Shaping a nanobody against an LHH domain-containing protein

A binder to this site, on an LHH domain-containing protein from Bacillota, faces a mixed chemical surface. Nonpolar side chains lie among polar groups and exposed backbone, so the binder must cover the greasy parts while compensating any polar group that it strips of water.

The target sequence is: MVYYDPSGYKKKGMDCGGKGDSFGKNDKDEIIEDLGDGTFKIKNWDGYPNGPKPDGPFKILEGEKYDSARKEANKANANIHKQNPSVKGMQIHEVHPVKFGGSPTNITNKIPLTPKEHAKYTTWWNRLLRKIKK

The starting nanobody (VHH) is: EVQLQASGGGLVQPGGSLRLSCAASGISLEKILVSWYRQAPGKQREVVATITEPDSTNYQDSVEGRFTISRDMAKNTVYLQMNSLKPEDTAVYFCNALLFANSLLNYWGQGTQVTVSS

A model of the two together, with the target as the first chain:
């Protein structure tokens, strides 16, 4: 599988602001495509870790919707750990993250990762979230 | 049909080395969580080493620095190199593959005996 270079470099270039730059909006349009129904596609995967990439579409869960989904995911992951000693020391990552509307419980949406590898995904998704929110 | 074949056990003196092999057929071990477990007489089976990808490994504290888990993708085989063996390492060793598919699937190999005795 071929991975793209990190898009952070393009972000810095946008910050320099050529003539006529609009506020942040152009940067967001380079990263995501709003589908008009509360969901979006990701256009730029630069810097995404060397591993599975979800297809989308994506949405951002907030408040009780997120809290409920995260609780369900944590419960499912705890059960995986209880029943499978070989995952000790690993973290269960949702390939399509729960924060972005992914299934909290489907095994097809889960992979075991070391904390070091899992942190690469968390960093990438948190960076994306910051860019999208405002 | 999925089969895991564990081999390489034997009798060694303290300080010796052994290499265990877990060869798979019917399933690719690439990017699957593969583990070595051991069960000593009168003890519960415990996980000693796990590999998910070539660089993603985890070890039980008592074997870290002495045991190395590795994978040969061309041979679809996972190895456990055991160095500086101690009598406390005496156990039957089992390999396990845990596949995240539509459900969690566990595959077990038969055990291979490792005995560390002077």
């Amino acid at each position: 599988m071929v991975y793209y270079d990190p898009s952070g470099y393009k972000k810095k270039g946008m910050d320099c602001g050529g003539k006529g730059d609009s506020f942040g909006k152009n940067d967001k349009d380079e990263i995501i495509e709003d589908l008009g129904d509360g969901t979006f596609k990701i256009k730029n995967w630069d810097g995404y870790p060397n591993g599975p990439k979800p297809d989308g579409p994506f949405k951002i869960l907030e408040g009780e919707k997120y809290d409920s989904a995260r609780k369900e995911a944590n419960k499912a992951n705890a059960n995986i750990h209880k029943q499978n000693p070989s995952v000790k020391g690993m973290q269960i990552h949702e390939v399509h993250p729960v924060k972005f509307g992914g299934s909290p419980t489907n095994i097809t949406n889960k992979i075991p990762l070391t904390p070091k590898e899992h942190a690469k995904y968390t960093t990438w998704w948190n960076r994306l979230l910051r860019k999208i929110k405002k | 049909e999925v089969q895991l074949q564990a081999s390489g056990g034997g009798l060694v003196q303290p300080g010796g080395s052994l290499r265990l092999s877990c060869a798979a057929s019917g399933i690719s071990l690439e990017k699957i969580l593969v583990s070595w477990y051991r069960q000593a007489p009168g003890k519960q089976r415990e996980v000693v080493a796990t590999i998910t990808e070539p660089d993603s490994t985890n070890y039980q504290d008592s074997v870290e620095g002495r045991f190395t888990i590795s994978r040969d993708m061309a041979k679809n085989t996972v190895y456990l190199q055991m160095n500086s063996l101690k009598p406390e390492d005496t156990a039957v060793y089992f390999c396990n593959a845990l596949l995240f598919a539509n459900s969690l699937l566990n595959y077990w190999g038969q055990g291979t005996q490792v005995t560390v005795s002077s």

All structures here are computed, and every statement about binding is a prediction drawn from a modelled interface, not a measurement. Numbering runs sequentially along each chain and follows no antibody scheme.

At the start, F100 and L104 in the binder's CDR3 loop lie against target I80 and I107. L33 in CDR1 and the framework residues Y37 and V47 meet the target's helical stretch from P85 to V87, while CDR2 reaches target K88 and M90. Each design is made from the best so far, called the parent, and compared with it.

The first design changes L to T at position 104 in CDR3, and computed binding goes down sharply. Leucine rests against target I80 and I107, whereas threonine only grazes N84 and I107. Binder F100 also loses its contact with target I92. The shorter, more polar side chain probably leaves these isoleucines poorly covered.

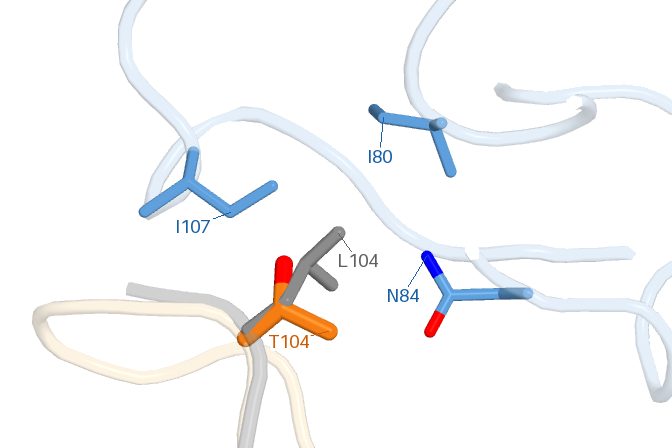
L to T at position 104, with the old side chain in gray, the new one in orange and target I80, N84 and I107 in blue. The close-ups each come from a single predicted structure, whose polar contacts are dashed; some don't hold up in repeat predictions, and the text doesn't count them.

Changing S to F at position 103, next door, sends computed binding far down. Serine hardly reaches target I107, while phenylalanine contacts I80, N84, I107, K110, I111 and P112. The pose shifts, however: binder Y37 loses its hydrogen bond to the target S86 backbone, and binder L33 and L98 part from target P112 and N84, respectively. The new ring seems to compete for surface that F100 already occupies.

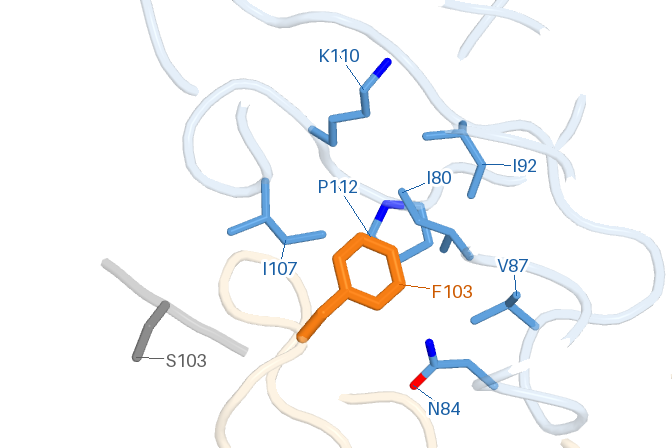
S to F at position 103 near target I80, N84, I107 and P112, with the old binder laid onto the new pose.

With F to D at position 100, computed binding falls steeply. The parent's ring lies among target I80, I92, I107, K110 and P112, but the aspartate variant cannot be placed with confidence. A likely reason is that a small, charged group is costly to bury among mostly nonpolar neighbours.

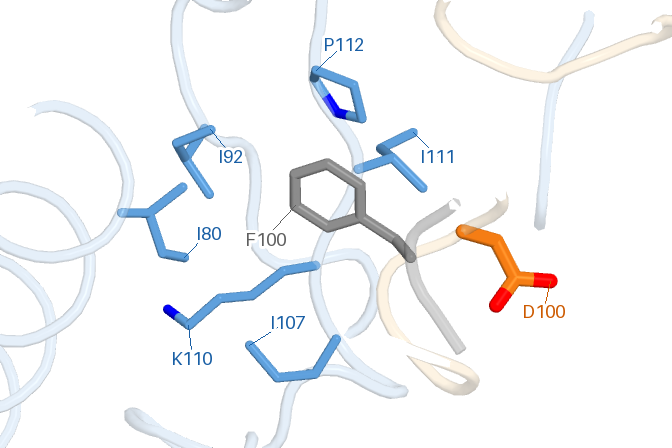
F to D at position 100, with the variant laid onto the parent's pose beside target I80, I92, I107, K110 and P112.

In CDR1, L to F at position 33 brings computed binding down by a wide margin. Leucine fits against target S86, V87 and P112. With phenylalanine the model finds no reliable arrangement of the complex, so the idea that the ring is too bulky remains an inference.

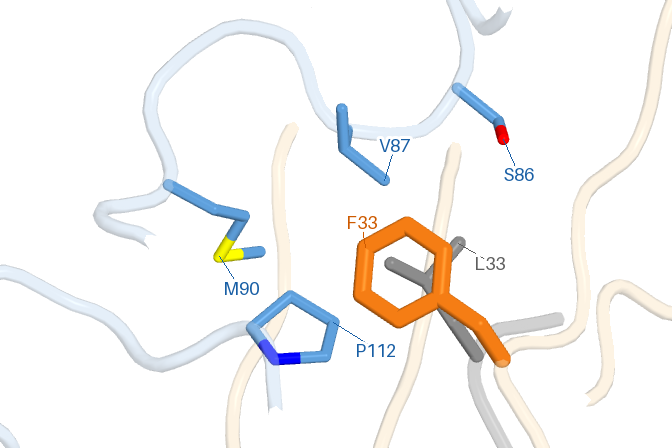
L to F at position 33, with target S86, V87, M90 and P112.

The next design pairs two CDR2 changes, D to G at position 55 and N to R at position 58, and computed binding goes up. Asparagine bonds to the target K88 backbone, whereas the longer arginine lies along G89, M90 and T114. Aspartate has no stable partner, and glycine just brushes target E117. Nearby, binder T52 and the S56 backbone gain hydrogen bonds to E117, and binder P54 meets target L113, although binder T50 loses its bond to the target S86 backbone. Removing a negative charge may let the loop approach the glutamate, but neither change can be credited alone. This design becomes the parent.

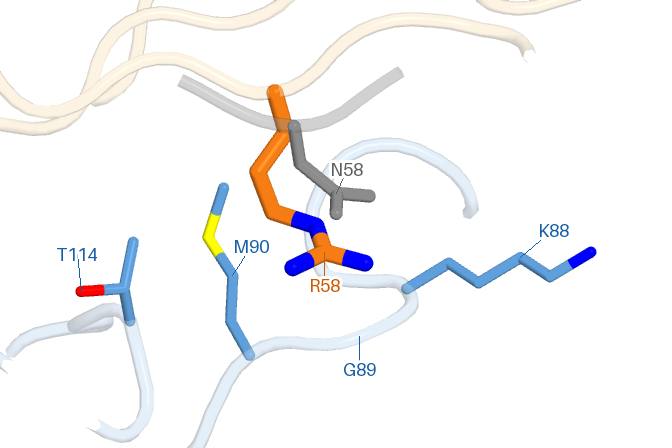
N to R at position 58, with target K88, G89, M90 and T114.

After N to T at position 102 in CDR3, computed binding holds about level. Both small polar residues only skim target I107 and T108, which suggests that this side chain contributes little. The parent keeps N102.

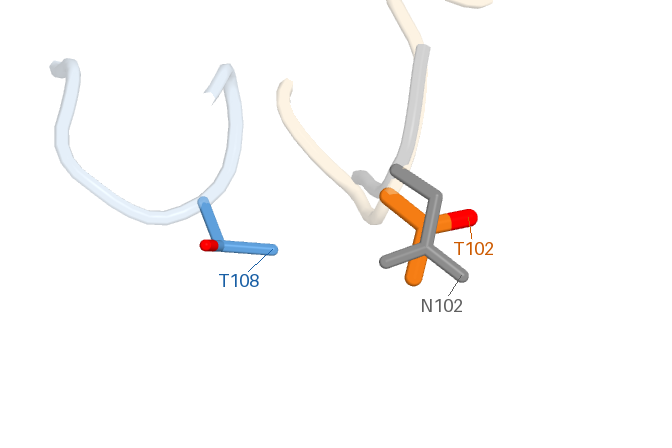
N to T at position 102, beside target T108.

P to L at position 54 in CDR2 raises computed binding. Both residues sit against target L113 and E117, and binder L33 loses contact with target V87, so the contacts alone do not explain the gain. Leucine may fit L113 more closely, or losing the proline ring may relax the loop. L54 is carried forward.

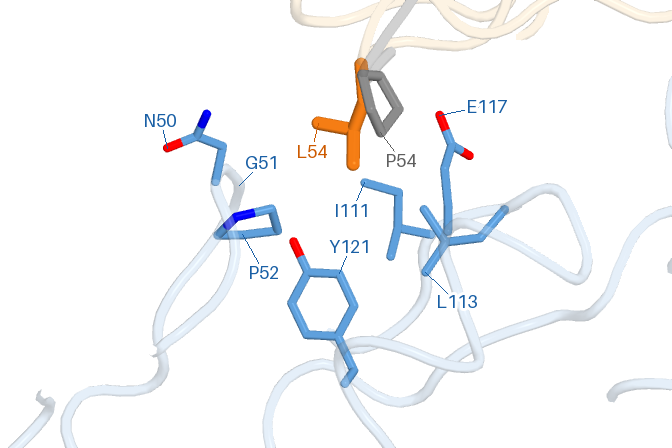
P to L at position 54, with target residues including L113, E117 and Y121.

When the same loop takes S to G at position 56, computed binding goes up. Serine touches target E117 and hydrogen-bonds to it through both side chain and backbone; glycine keeps only the backbone bond. Binder T52 now presses against target L113 and E117, and binder L54 reaches target Y121, while binder L33 and R58 let go of target M90 and T114, respectively. Glycine plausibly allows a better seating of the loop, worth more than the lost bond. G56 joins the parent.

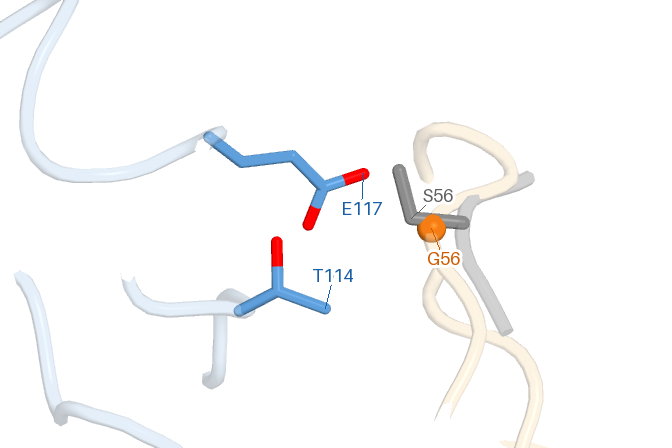
S to G at position 56, with target T114 and E117.

T to N at position 52 in CDR2 leaves computed binding essentially unchanged. Like threonine, asparagine contacts target M90 and hydrogen-bonds to E117, but it trades packing against L113 and E117 for a bond to the P112 backbone. Binder E53 gains contact with target P112, while binder L54 leaves target Y121 and binder R58 leaves target K88. Gains and losses appear to cancel, and T52 stays.

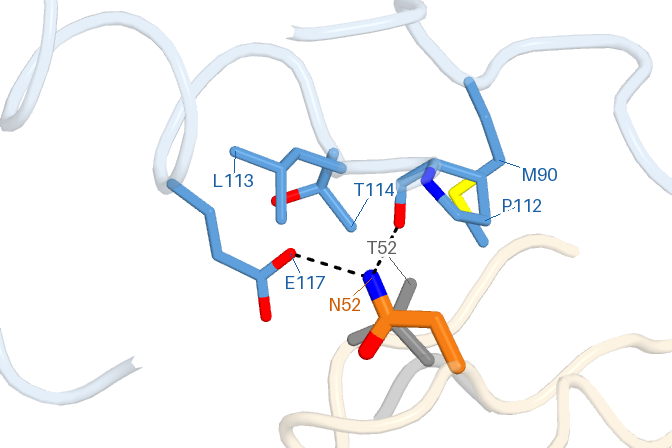
T to N at position 52, with target M90, P112, L113 and E117.

A design with G to V at position 56 shows a large drop in computed binding. Valine touches target E117 but lacks glycine's backbone hydrogen bond to it. Binder T52 loses its own bond to E117 and its contact with target L113, and binder L33 leaves target S86. Renewed contacts with target M90 and T114 do not compensate. The branched side chain probably pushes the loop out of hydrogen-bonding position.

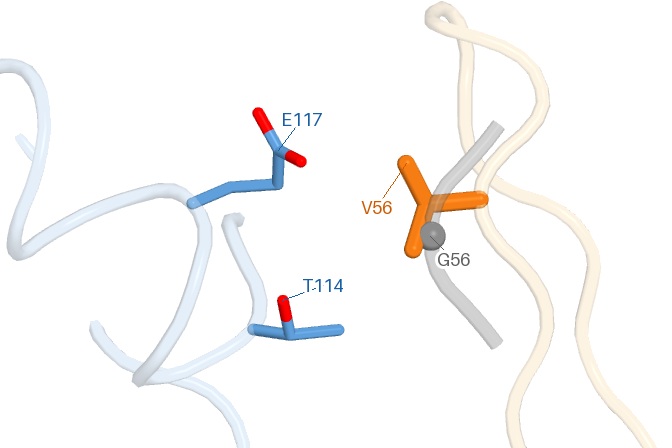
G to V at position 56, with target T114 and E117.

Combining T to M at position 52 with G to A at position 56 takes computed binding far below the parent's. Methionine lies against target M90, L113 and T114, and alanine makes only glancing contact with T114 and E117, so neither position bonds to E117 any longer. Binder L54 exchanges target L113 for G51, and binder L33 and Y37 lose interactions with target S86. The missing hydrogen bonds are a plausible cause, but the two changes cannot be separated.

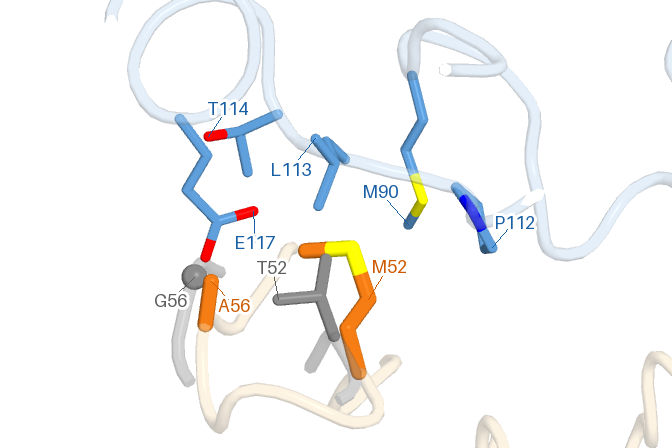
T to M at position 52 and G to A at position 56, with target M90, L113, T114 and E117.

With R to F at position 58, computed binding stays much the same. The ring covers target K88, G89 and M90 as arginine does in this parent, but cannot make arginine's hydrogen bond to the K88 backbone. In the framework, binder Y37 and N96 gain hydrogen bonds to target S86 as binder V47 loses contact with it. A positive charge therefore seems dispensable at this position. The parent retains R58.

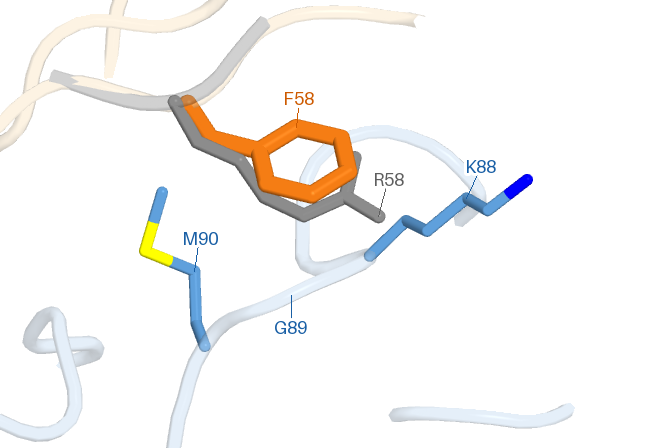
R to F at position 58, with target K88, G89 and M90.

Back in CDR3, F to I at position 100 lowers computed binding greatly. Isoleucine keeps the contacts with target I107 and P112 but misses I80 and K110, and the backbone hydrogen bond between binder A101 and target T108 disappears. Nonpolar character alone appears insufficient without the reach of the ring.

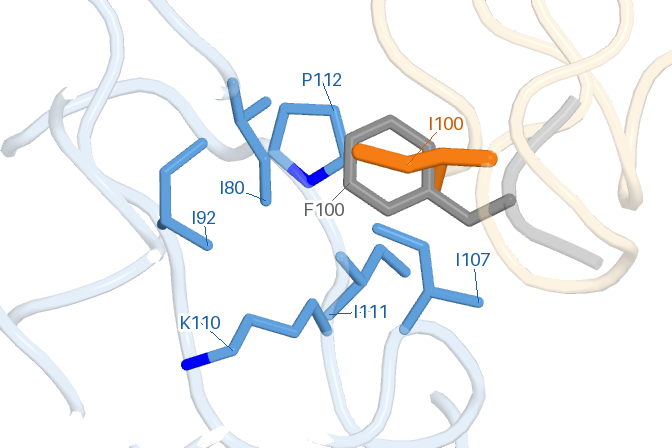
F to I at position 100, with target I80, I107, K110 and P112.

On changing F to V at position 100, computed binding again goes down sharply. Valine also reaches only target I107 and P112, and the bond from binder A101 to target T108 is lost. Binder T50 regains its bond to the target S86 backbone, while binder L33 loses touch with S86. As with aspartate and isoleucine, the side chain is probably too small to span the patch.

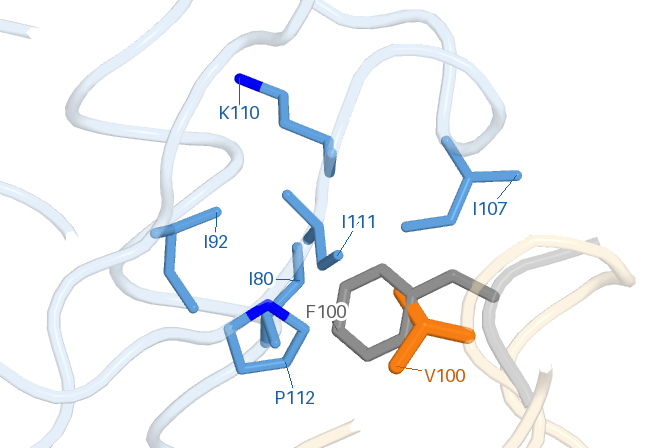
F to V at position 100, with target I80, I107, K110 and P112.

N to E at position 106 in CDR3 makes no appreciable difference to computed binding. Asparagine, which bonds to target N84 in the starting design, only grazes it in this parent, and glutamate finds no consistent partner. The position seems peripheral, and N106 is kept.

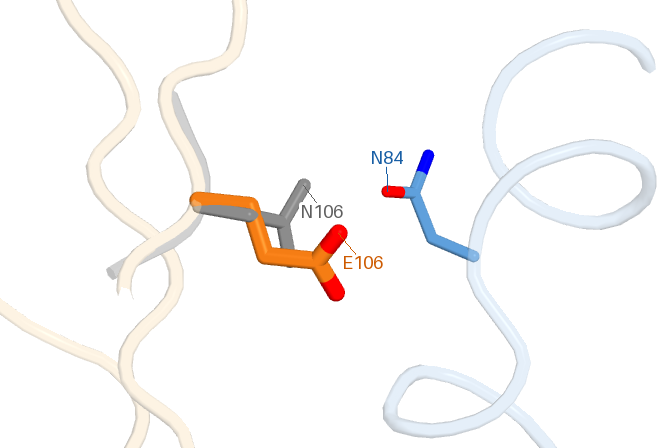
N to E at position 106, beside target N84.

The best design overall carries P to L at position 54, D to G at position 55, S to G at position 56 and N to R at position 58, all in CDR2. Its computed binding is far above that of the start, and its interface is predicted with confidence.

Its sequence is: EVQLQASGGGLVQPGGSLRLSCAASGISLEKILVSWYRQAPGKQREVVATITELGGTRYQDSVEGRFTISRDMAKNTVYLQMNSLKPEDTAVYFCNALLFANSLLNYWGQGTQVTVSS

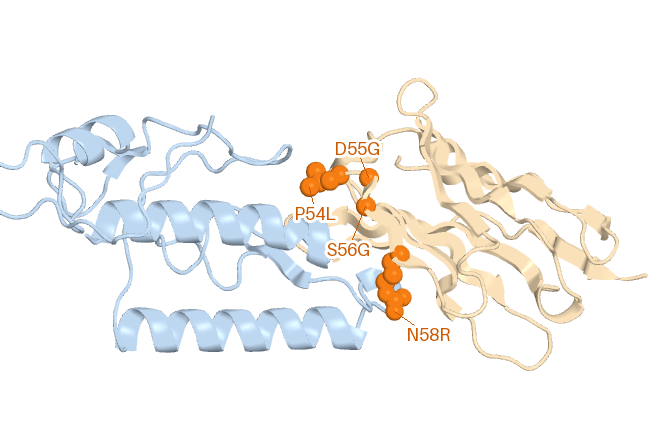
The whole final complex, with the target in pale blue, the binder in pale orange and the side chains that differ from the start as orange spheres.

Against this target, the predictions favor a binder with an aromatic ring at position 100 and a leucine at 104, together covering target I80 and I107. They favor keeping leucine at 33 and the hydrogen bond from binder Y37 to the target S86 backbone. In CDR2 they favor a small hydrogen-bonding residue, T or N, at 52 and glycine at 56, both bonding to target E117, with leucine at 54 against target L113 and Y121. Glycine at 55 is supported only together with a large side chain at 58, where R or F covers target K88 to M90. Positions 102 and 106 tolerate the polar replacements tried. The changes to avoid are smaller or charged residues at 100, threonine at 104, phenylalanine at 33 or 103, valine at 56, and methionine at 52 paired with alanine at 56.